# Minibinder edits against a Bacteroidota winged helix-turn-helix regulator

The target is a winged helix-turn-helix transcriptional regulator from Bacteroidota, possibly one domain of the full protein.

Target sequence: MESFIFDHKVYYNPIEFAFAHIGGTWKMPILICLRDSGKRYGELKLAVPRITDKMLYTQLRELEGMGLLTRTVYQEKPPKVEYALTKKGQRALPVIDQLIQYGQELMSEVDLRILSHSELLKK

Starting binder: NEEEENAEAVVDLLIYYIPLLKVLEEGGELDEAEENLVKSIIKNVEEYKDDFTPEQLEKLKSKYIEQLEKSKNPEVKKRIEKVLKLLQ

Predicted complex (target, then binder):
Amino acid sequence: MESFIFDHKVYYNPIEFAFAHIGGTWKMPILICLRDSGKRYGELKLAVPRITDKMLYTQLRELEGMGLLTRTVYQEKPPKVEYALTKKGQRALPVIDQLIQYGQELMSEVDLRILSHSELLKK
Amino acid sequence: NEEEENAEAVVDLLIYYIPLLKVLEEGGELDEAEENLVKSIIKNVEEYKDDFTPEQLEKLKSKYIEQLEKSKNPEVKKRIEKVLKLLQ
């Protein structure tokens, strides 16, 4: 794999560039939440456990800036703010699905306890 | 029903306002769409607040009181207090 420069940064391979777009704790879970439909900010906040308001907003703005999702303000009465995947964002979903499958394989090899949705919402 | 949906939409607007207040707290700027939406939030709260359930109202008050206690920016505090006054 060849290295390259984009936006004044050196990337050592395509994997690193992909992670610059969808990597970290929060971006992939957010993209998954938008798989089937657009969502309001509050719906995303509930769907991603333990994310703070500042973190969710920051992640959404970064994803929007990279063209992976859109924010639409519908001028209804009252107005509604909705986030939805772009075609570029939708193309990330198969990659994320493979990561989920691999993560599930790794999880089967260790002693862990699966938390219920209600346990997650406590904190 | 339509009244319930409208109340939920205004609740969502007030939840969305919280991270915008945090951007302002840190000295940041909102984009044009965000500024326009902020201008309309107060009008929509006034129009639809009577349709909030007691649970929605208490949740919103609790969130905004928390934000007020954390704020160190006088202009942000004024915005938070305006929302709290509208909620009661």

All structures and binding effects described here come from computation, and none has been measured.

## The target's proline loop and the Arg71 side

N44Q lengthens an amide side chain in binder helix 2 that rests on target Pro78. The variant is predicted to bind more loosely than the parent sequence, at this point the starting binder. It finds no reliable pose, perhaps because the extra methylene fits poorly against the proline ring.

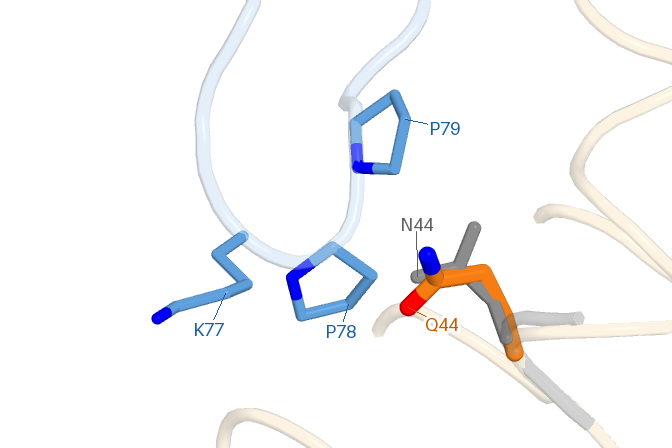
N44Q beside target Lys77, Pro78 and Pro79, with the old side chain in gray, the new one in orange and target residues in blue. Here and below, any dashes link polar atoms that lie close in one sampled model; the text goes by what most predictions agree on, which may be fewer bonds.

L13Q replaces the helix 1 leucine lying against target Pro79. The edit is expected to weaken binding greatly. Its placement on the target is uncertain, but a polar amide is probably a poor partner for the nonpolar ring.

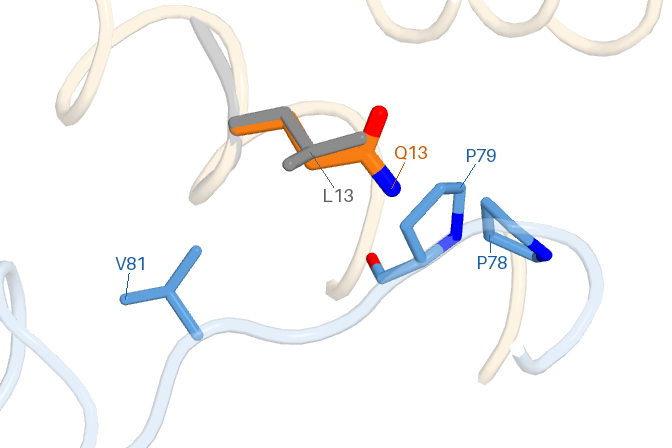
L13Q overlaid on the parent's pose, near target Pro78, Pro79 and Val81.

D31Y/E47W introduces two aromatics, replacing a loop aspartate paired with target Arg71 and a helix 2 glutamate with no stable target contact. The prediction classes this variant as strongly affinity-reducing. No dependable complex emerges, and the two edits cannot be judged separately.

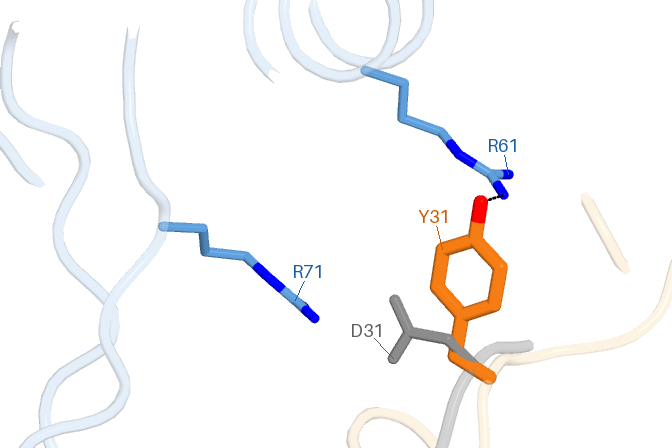
D31Y with target Arg61 and Arg71.

## Binder helix 1 and the loop that follows

L20E puts an acid where a helix 1 leucine sits against target Tyr57. With it introduced, predicted affinity falls. The binding mode is unresolved, though the likely cost is a charge replacing nonpolar cover for the ring.

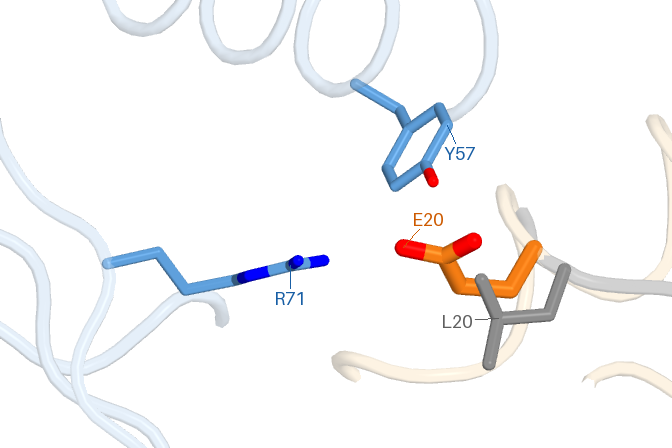
L20E overlaid on the parent's pose, near target Tyr57 and Arg71.

L13M gives the binder's contact with target Pro79 a flexible, unbranched side chain. The variant shows poorer predicted binding and has no well-defined pose. Since methionine is also nonpolar, leucine's shape probably matters too, although the loss is smaller than with glutamine.

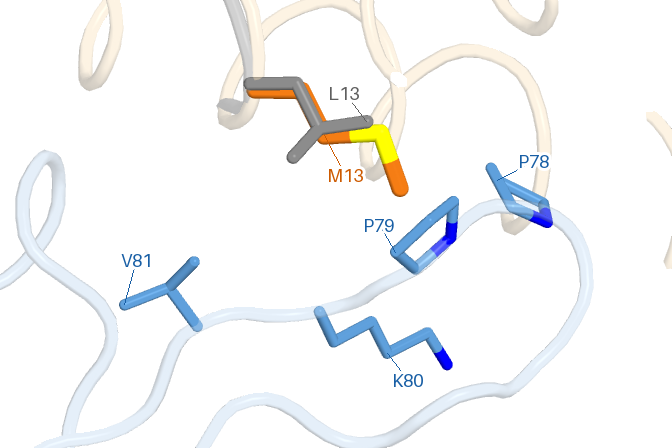
L13M overlaid on the parent's pose, near target Pro78, Pro79, Lys80 and Val81.

E26D shortens the helix 1 acid that forms a salt bridge with target Lys54. No real effect on affinity is expected. Asp26 keeps the bridge, suggesting that the flexible lysine accommodates either length.

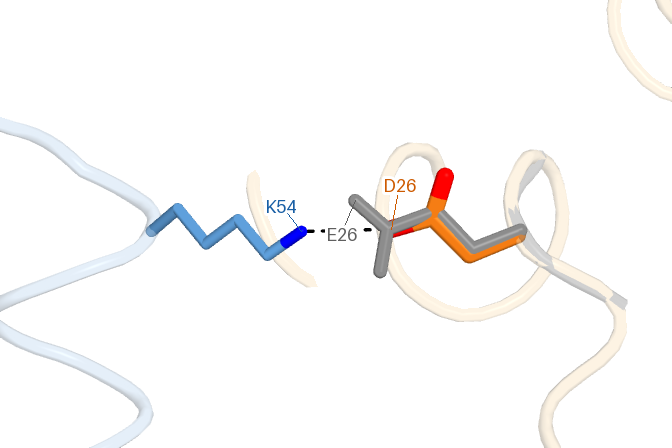
E26D with target Lys54.

L20Y swaps the binder leucine on target Tyr57 for an aromatic ring. The variant is modelled to bind about as well as the parent sequence, which stays in place. The pose changes, however, and Tyr20 lies against target Val81 and hydrogen-bonds to Tyr83. Unlike glutamate, tyrosine offers a broad uncharged surface, which may let it find compensating contacts.

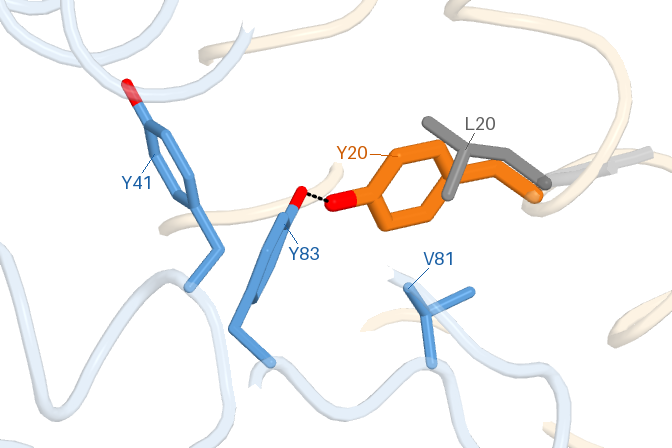
L20Y with the old binder overlaid on the new pose, near target Tyr41, Val81 and Tyr83.

P19R replaces the helix 1 proline nestled against target Tyr41 and Tyr57. This is expected to weaken binding severely. The model cannot place the binder with confidence, plausibly because a long, charged side chain does not fit where a compact ring meets two tyrosines.

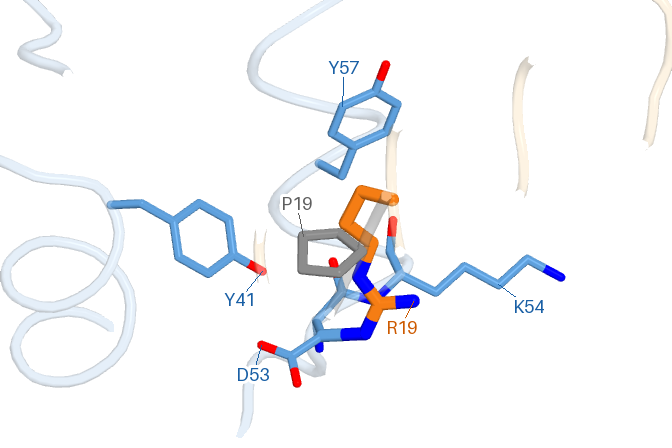
P19R among target Tyr41, Asp53, Lys54 and Tyr57.

D31P removes the binder loop's salt bridge partner for target Arg71. The prediction is affinity-neutral, and the edit is not kept. Pro31 makes no lasting target contact. Binder Glu34 also loses its bridge to target Arg61, while binder Lys63 no longer sits near the like charge of target Lys45. These changes may offset one another, but the Asp31 bridge looks dispensable, so its loss alone is unlikely to explain D31Y/E47W.

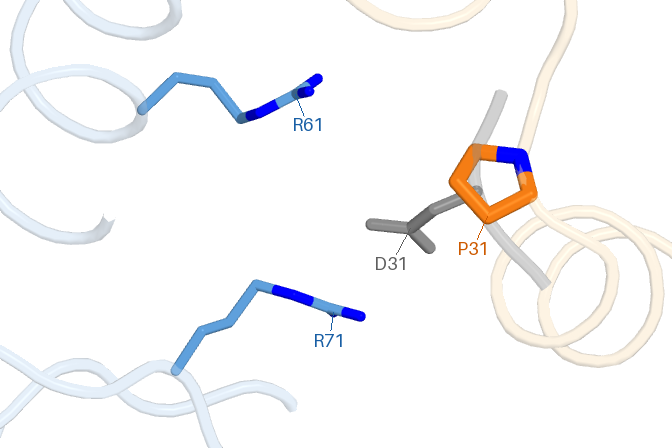
D31P with target Arg61 and Arg71.

## Binder helix 2 and the target's strands

N36K places a positive charge at a helix 2 position that has no persistent contact with the target. With this edit, predicted affinity rises sharply, and the variant becomes the parent sequence. Lys36 only grazes target Gln75. Elsewhere, binder Asp12 trades its salt bridge with target Arg40 for a hydrogen bond to the Gly42 backbone, and binder Tyr16 loses its hydrogen bond to target Arg71. These contacts do not readily explain so large a gain.

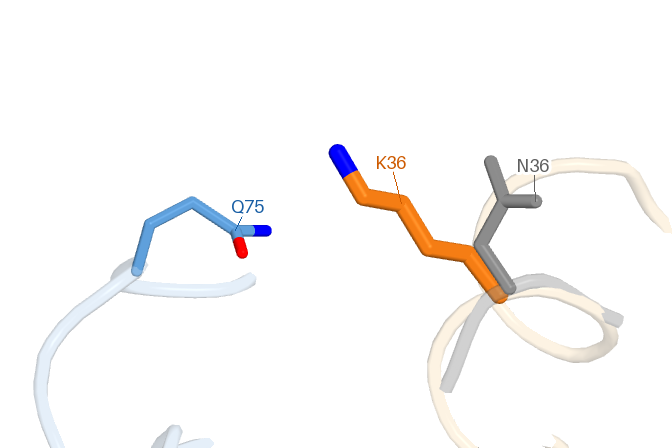
N36K with target Gln75.

I15T/E34Q alters both main helices. Binder Ile15 rests on target Tyr41, while binder Glu34 lies against and hydrogen-bonds to target Tyr57 and pairs with Arg71. The variant shows far poorer predicted binding and lacks a trustworthy pose. The smaller nonpolar surface, the lost charge or both could be responsible.

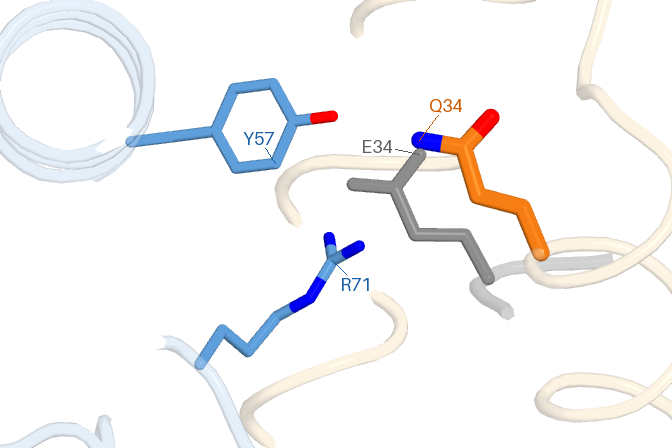
E34Q overlaid on the parent's pose, near target Tyr57 and Arg71.

A33L enlarges a helix 2 alanine that just brushes target Arg71 and Val73. The expected effect on affinity is beneficial, and the edit joins N36K in the parent sequence. Leu33 settles against Val73, and binder Tyr16 regains its hydrogen bond to Arg71. Leucine probably fills space over the strand that alanine leaves open.

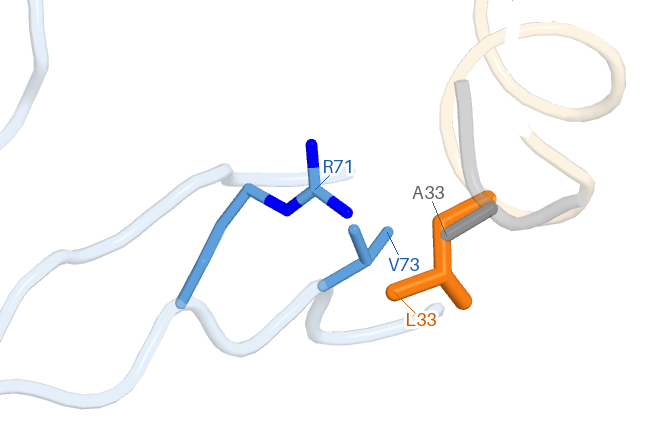
A33L with target Arg71 and Val73.

Y16H puts a smaller ring in place of the helix 1 tyrosine that contacts target Tyr41 and Val81 and hydrogen-bonds to Arg71. Predicted binding is about level with the parent sequence, so Tyr16 stays. His16 still touches Tyr41 and Val81, but now contacts and hydrogen-bonds to target Tyr83. Binder Leu33 picks up target Arg71 as binder Leu37 lets go of Pro79. Either polar ring seems able to serve here.

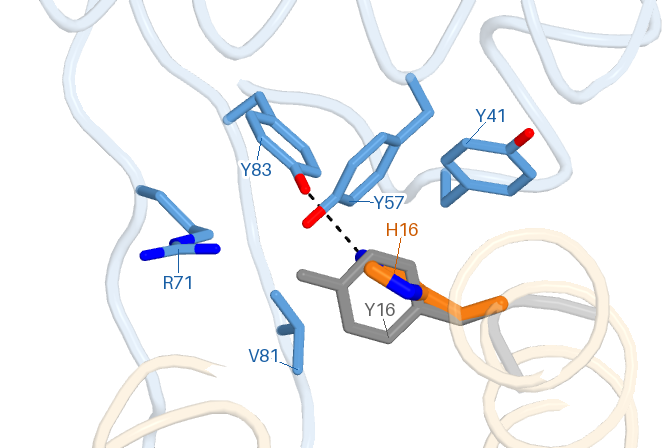
Y16H among target Tyr41, Tyr57, Arg71, Val81 and Tyr83.

## Charged edges and nonpolar contacts

L24K/K63E changes a helix 1 leucine with no regular target contact and a helix 3 lysine close to the like-charged target Lys45. The pair is expected to improve binding, and both edits enter the parent sequence. Lys24 remains out of steady contact, while Glu63 sits near target Asp53, exchanging one like-charge neighbor for another. The contacts leave the gain unexplained, and neither edit can be credited alone.

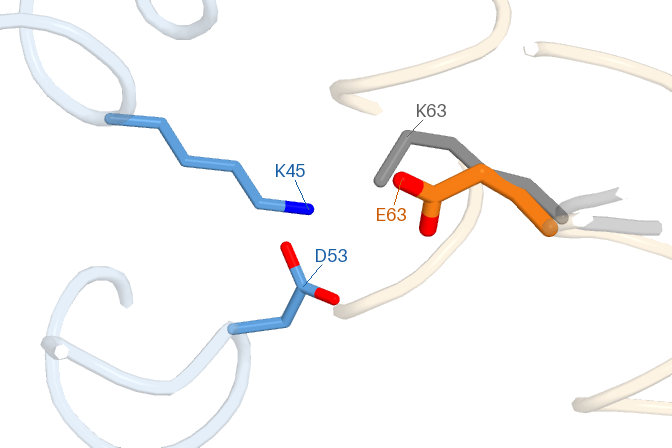
K63E with target Lys45 and Asp53.

L13K/I18L changes two helix 1 residues, the leucine on target Pro79 and the isoleucine against target Asp53. The prediction marks it as strongly affinity-reducing, with no credible pose. A charge at position 13 is the likelier cause, given the glutamine and methionine results, but I18L may contribute.

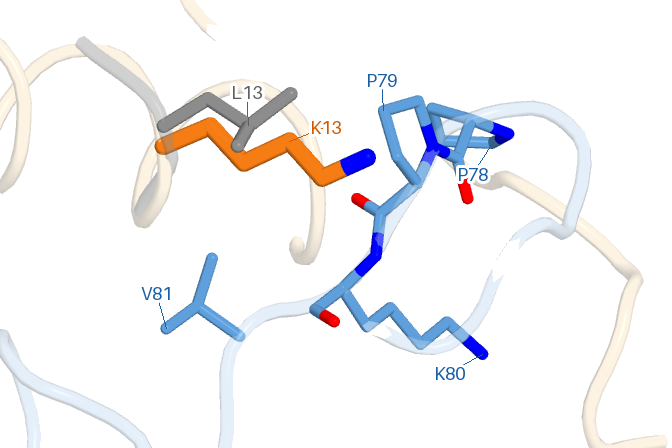
L13K overlaid on the parent's pose, near target Pro78, Pro79, Lys80 and Val81.

L37M replaces the helix 2 leucine spanning target Val73, Pro79 and Val81. With methionine there, computed affinity drops. Met37 touches the same residues, and binder Leu33 adds a contact with target Arg71, so no lost partner accounts for the result. Branched leucine may fit more snugly or give up less freedom on binding.

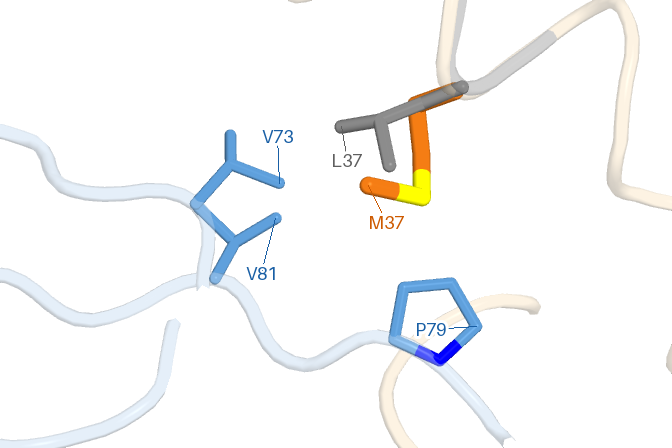
L37M with target Val73, Pro79 and Val81.

E8Q/Y16L neutralizes a helix 1 glutamate that skims target Arg40 and removes the ring that contacts target Tyr41 and Val81 and hydrogen-bonds to Arg71. The variant shows weaker predicted binding. Gln8 has no consistent partner, and Leu16 keeps the packing without the hydrogen bond. Binder Asp12 switches from the target's Gly42 backbone back to Arg40, and binder Ile15 gains contact with Gly42. Losing either the acid or the polar ring could explain the decline.

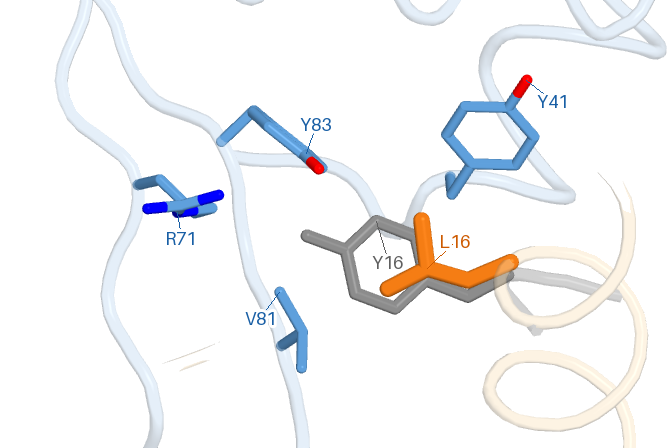
Y16L among target Tyr41, Arg71, Val81 and Tyr83.

E8W puts a bulky aromatic in place of that same glutamate at the fringe of target Arg40. The expected effect on affinity is severely detrimental. Trp8 makes only glancing contact with target Arg40 and Glu43, and binder Ile18 loses contact with target Asp53. The ring may suit this charged edge poorly and shift the helix, though the contacts only partly explain a loss of this size.

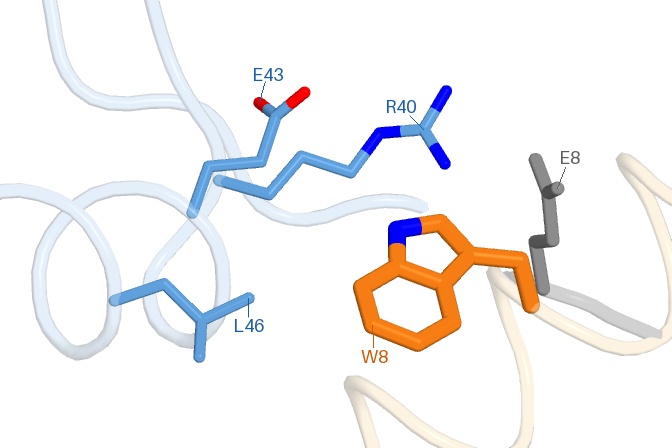
E8W with target Arg40, Glu43 and Leu46.

## The assembled interface

The best design carries L24K/A33L/N36K/K63E. It has a confidently modelled interface and is predicted to bind far better than the starting binder.

Final binder: NEEEENAEAVVDLLIYYIPLLKVKEEGGELDELEEKLVKSIIKNVEEYKDDFTPEQLEKLKSEYIEQLEKSKNPEVKKRIEKVLKLLQ

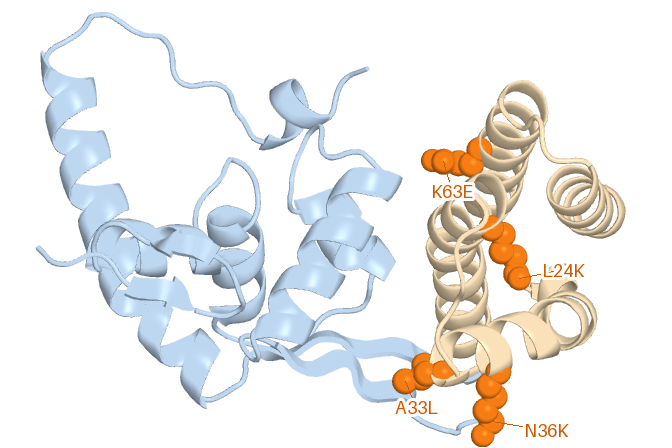
The whole final complex, with the target in pale blue, the binder in pale orange and side chains that differ from the start as orange spheres.

The predictions favor close nonpolar packing on two parts of this target. The first is the Pro78–Pro79 loop with neighboring Val73 and Val81. Binder Leu13, Leu33 and Leu37 cover this surface, while Asn6, Val10 and Tyr48 meet Pro78. Leucine is preferred to methionine at 13 and 37, and to alanine at 33.

The second is target Tyr41 and Tyr57, met by binder Ile15, Tyr16, Pro19, Leu20 and Val23. The predictions favor compact proline at 19 and an uncharged side chain at 20, and accept tyrosine or histidine at 16.

Around these patches, binder acids face target Lys54, Arg61 and Arg71. Either acid serves at 26, and Asp31 appears replaceable. Glu34 is prudent to keep, although it is only tested in a double edit. Lys36 and the Lys24/Glu63 pair are favored for reasons the contacts do not reveal.

The predictions argue against polar or charged residues at 13, arginine at 19, glutamate at 20, glutamine at 44, tryptophan at 8, and the paired aromatics at 31 and 47.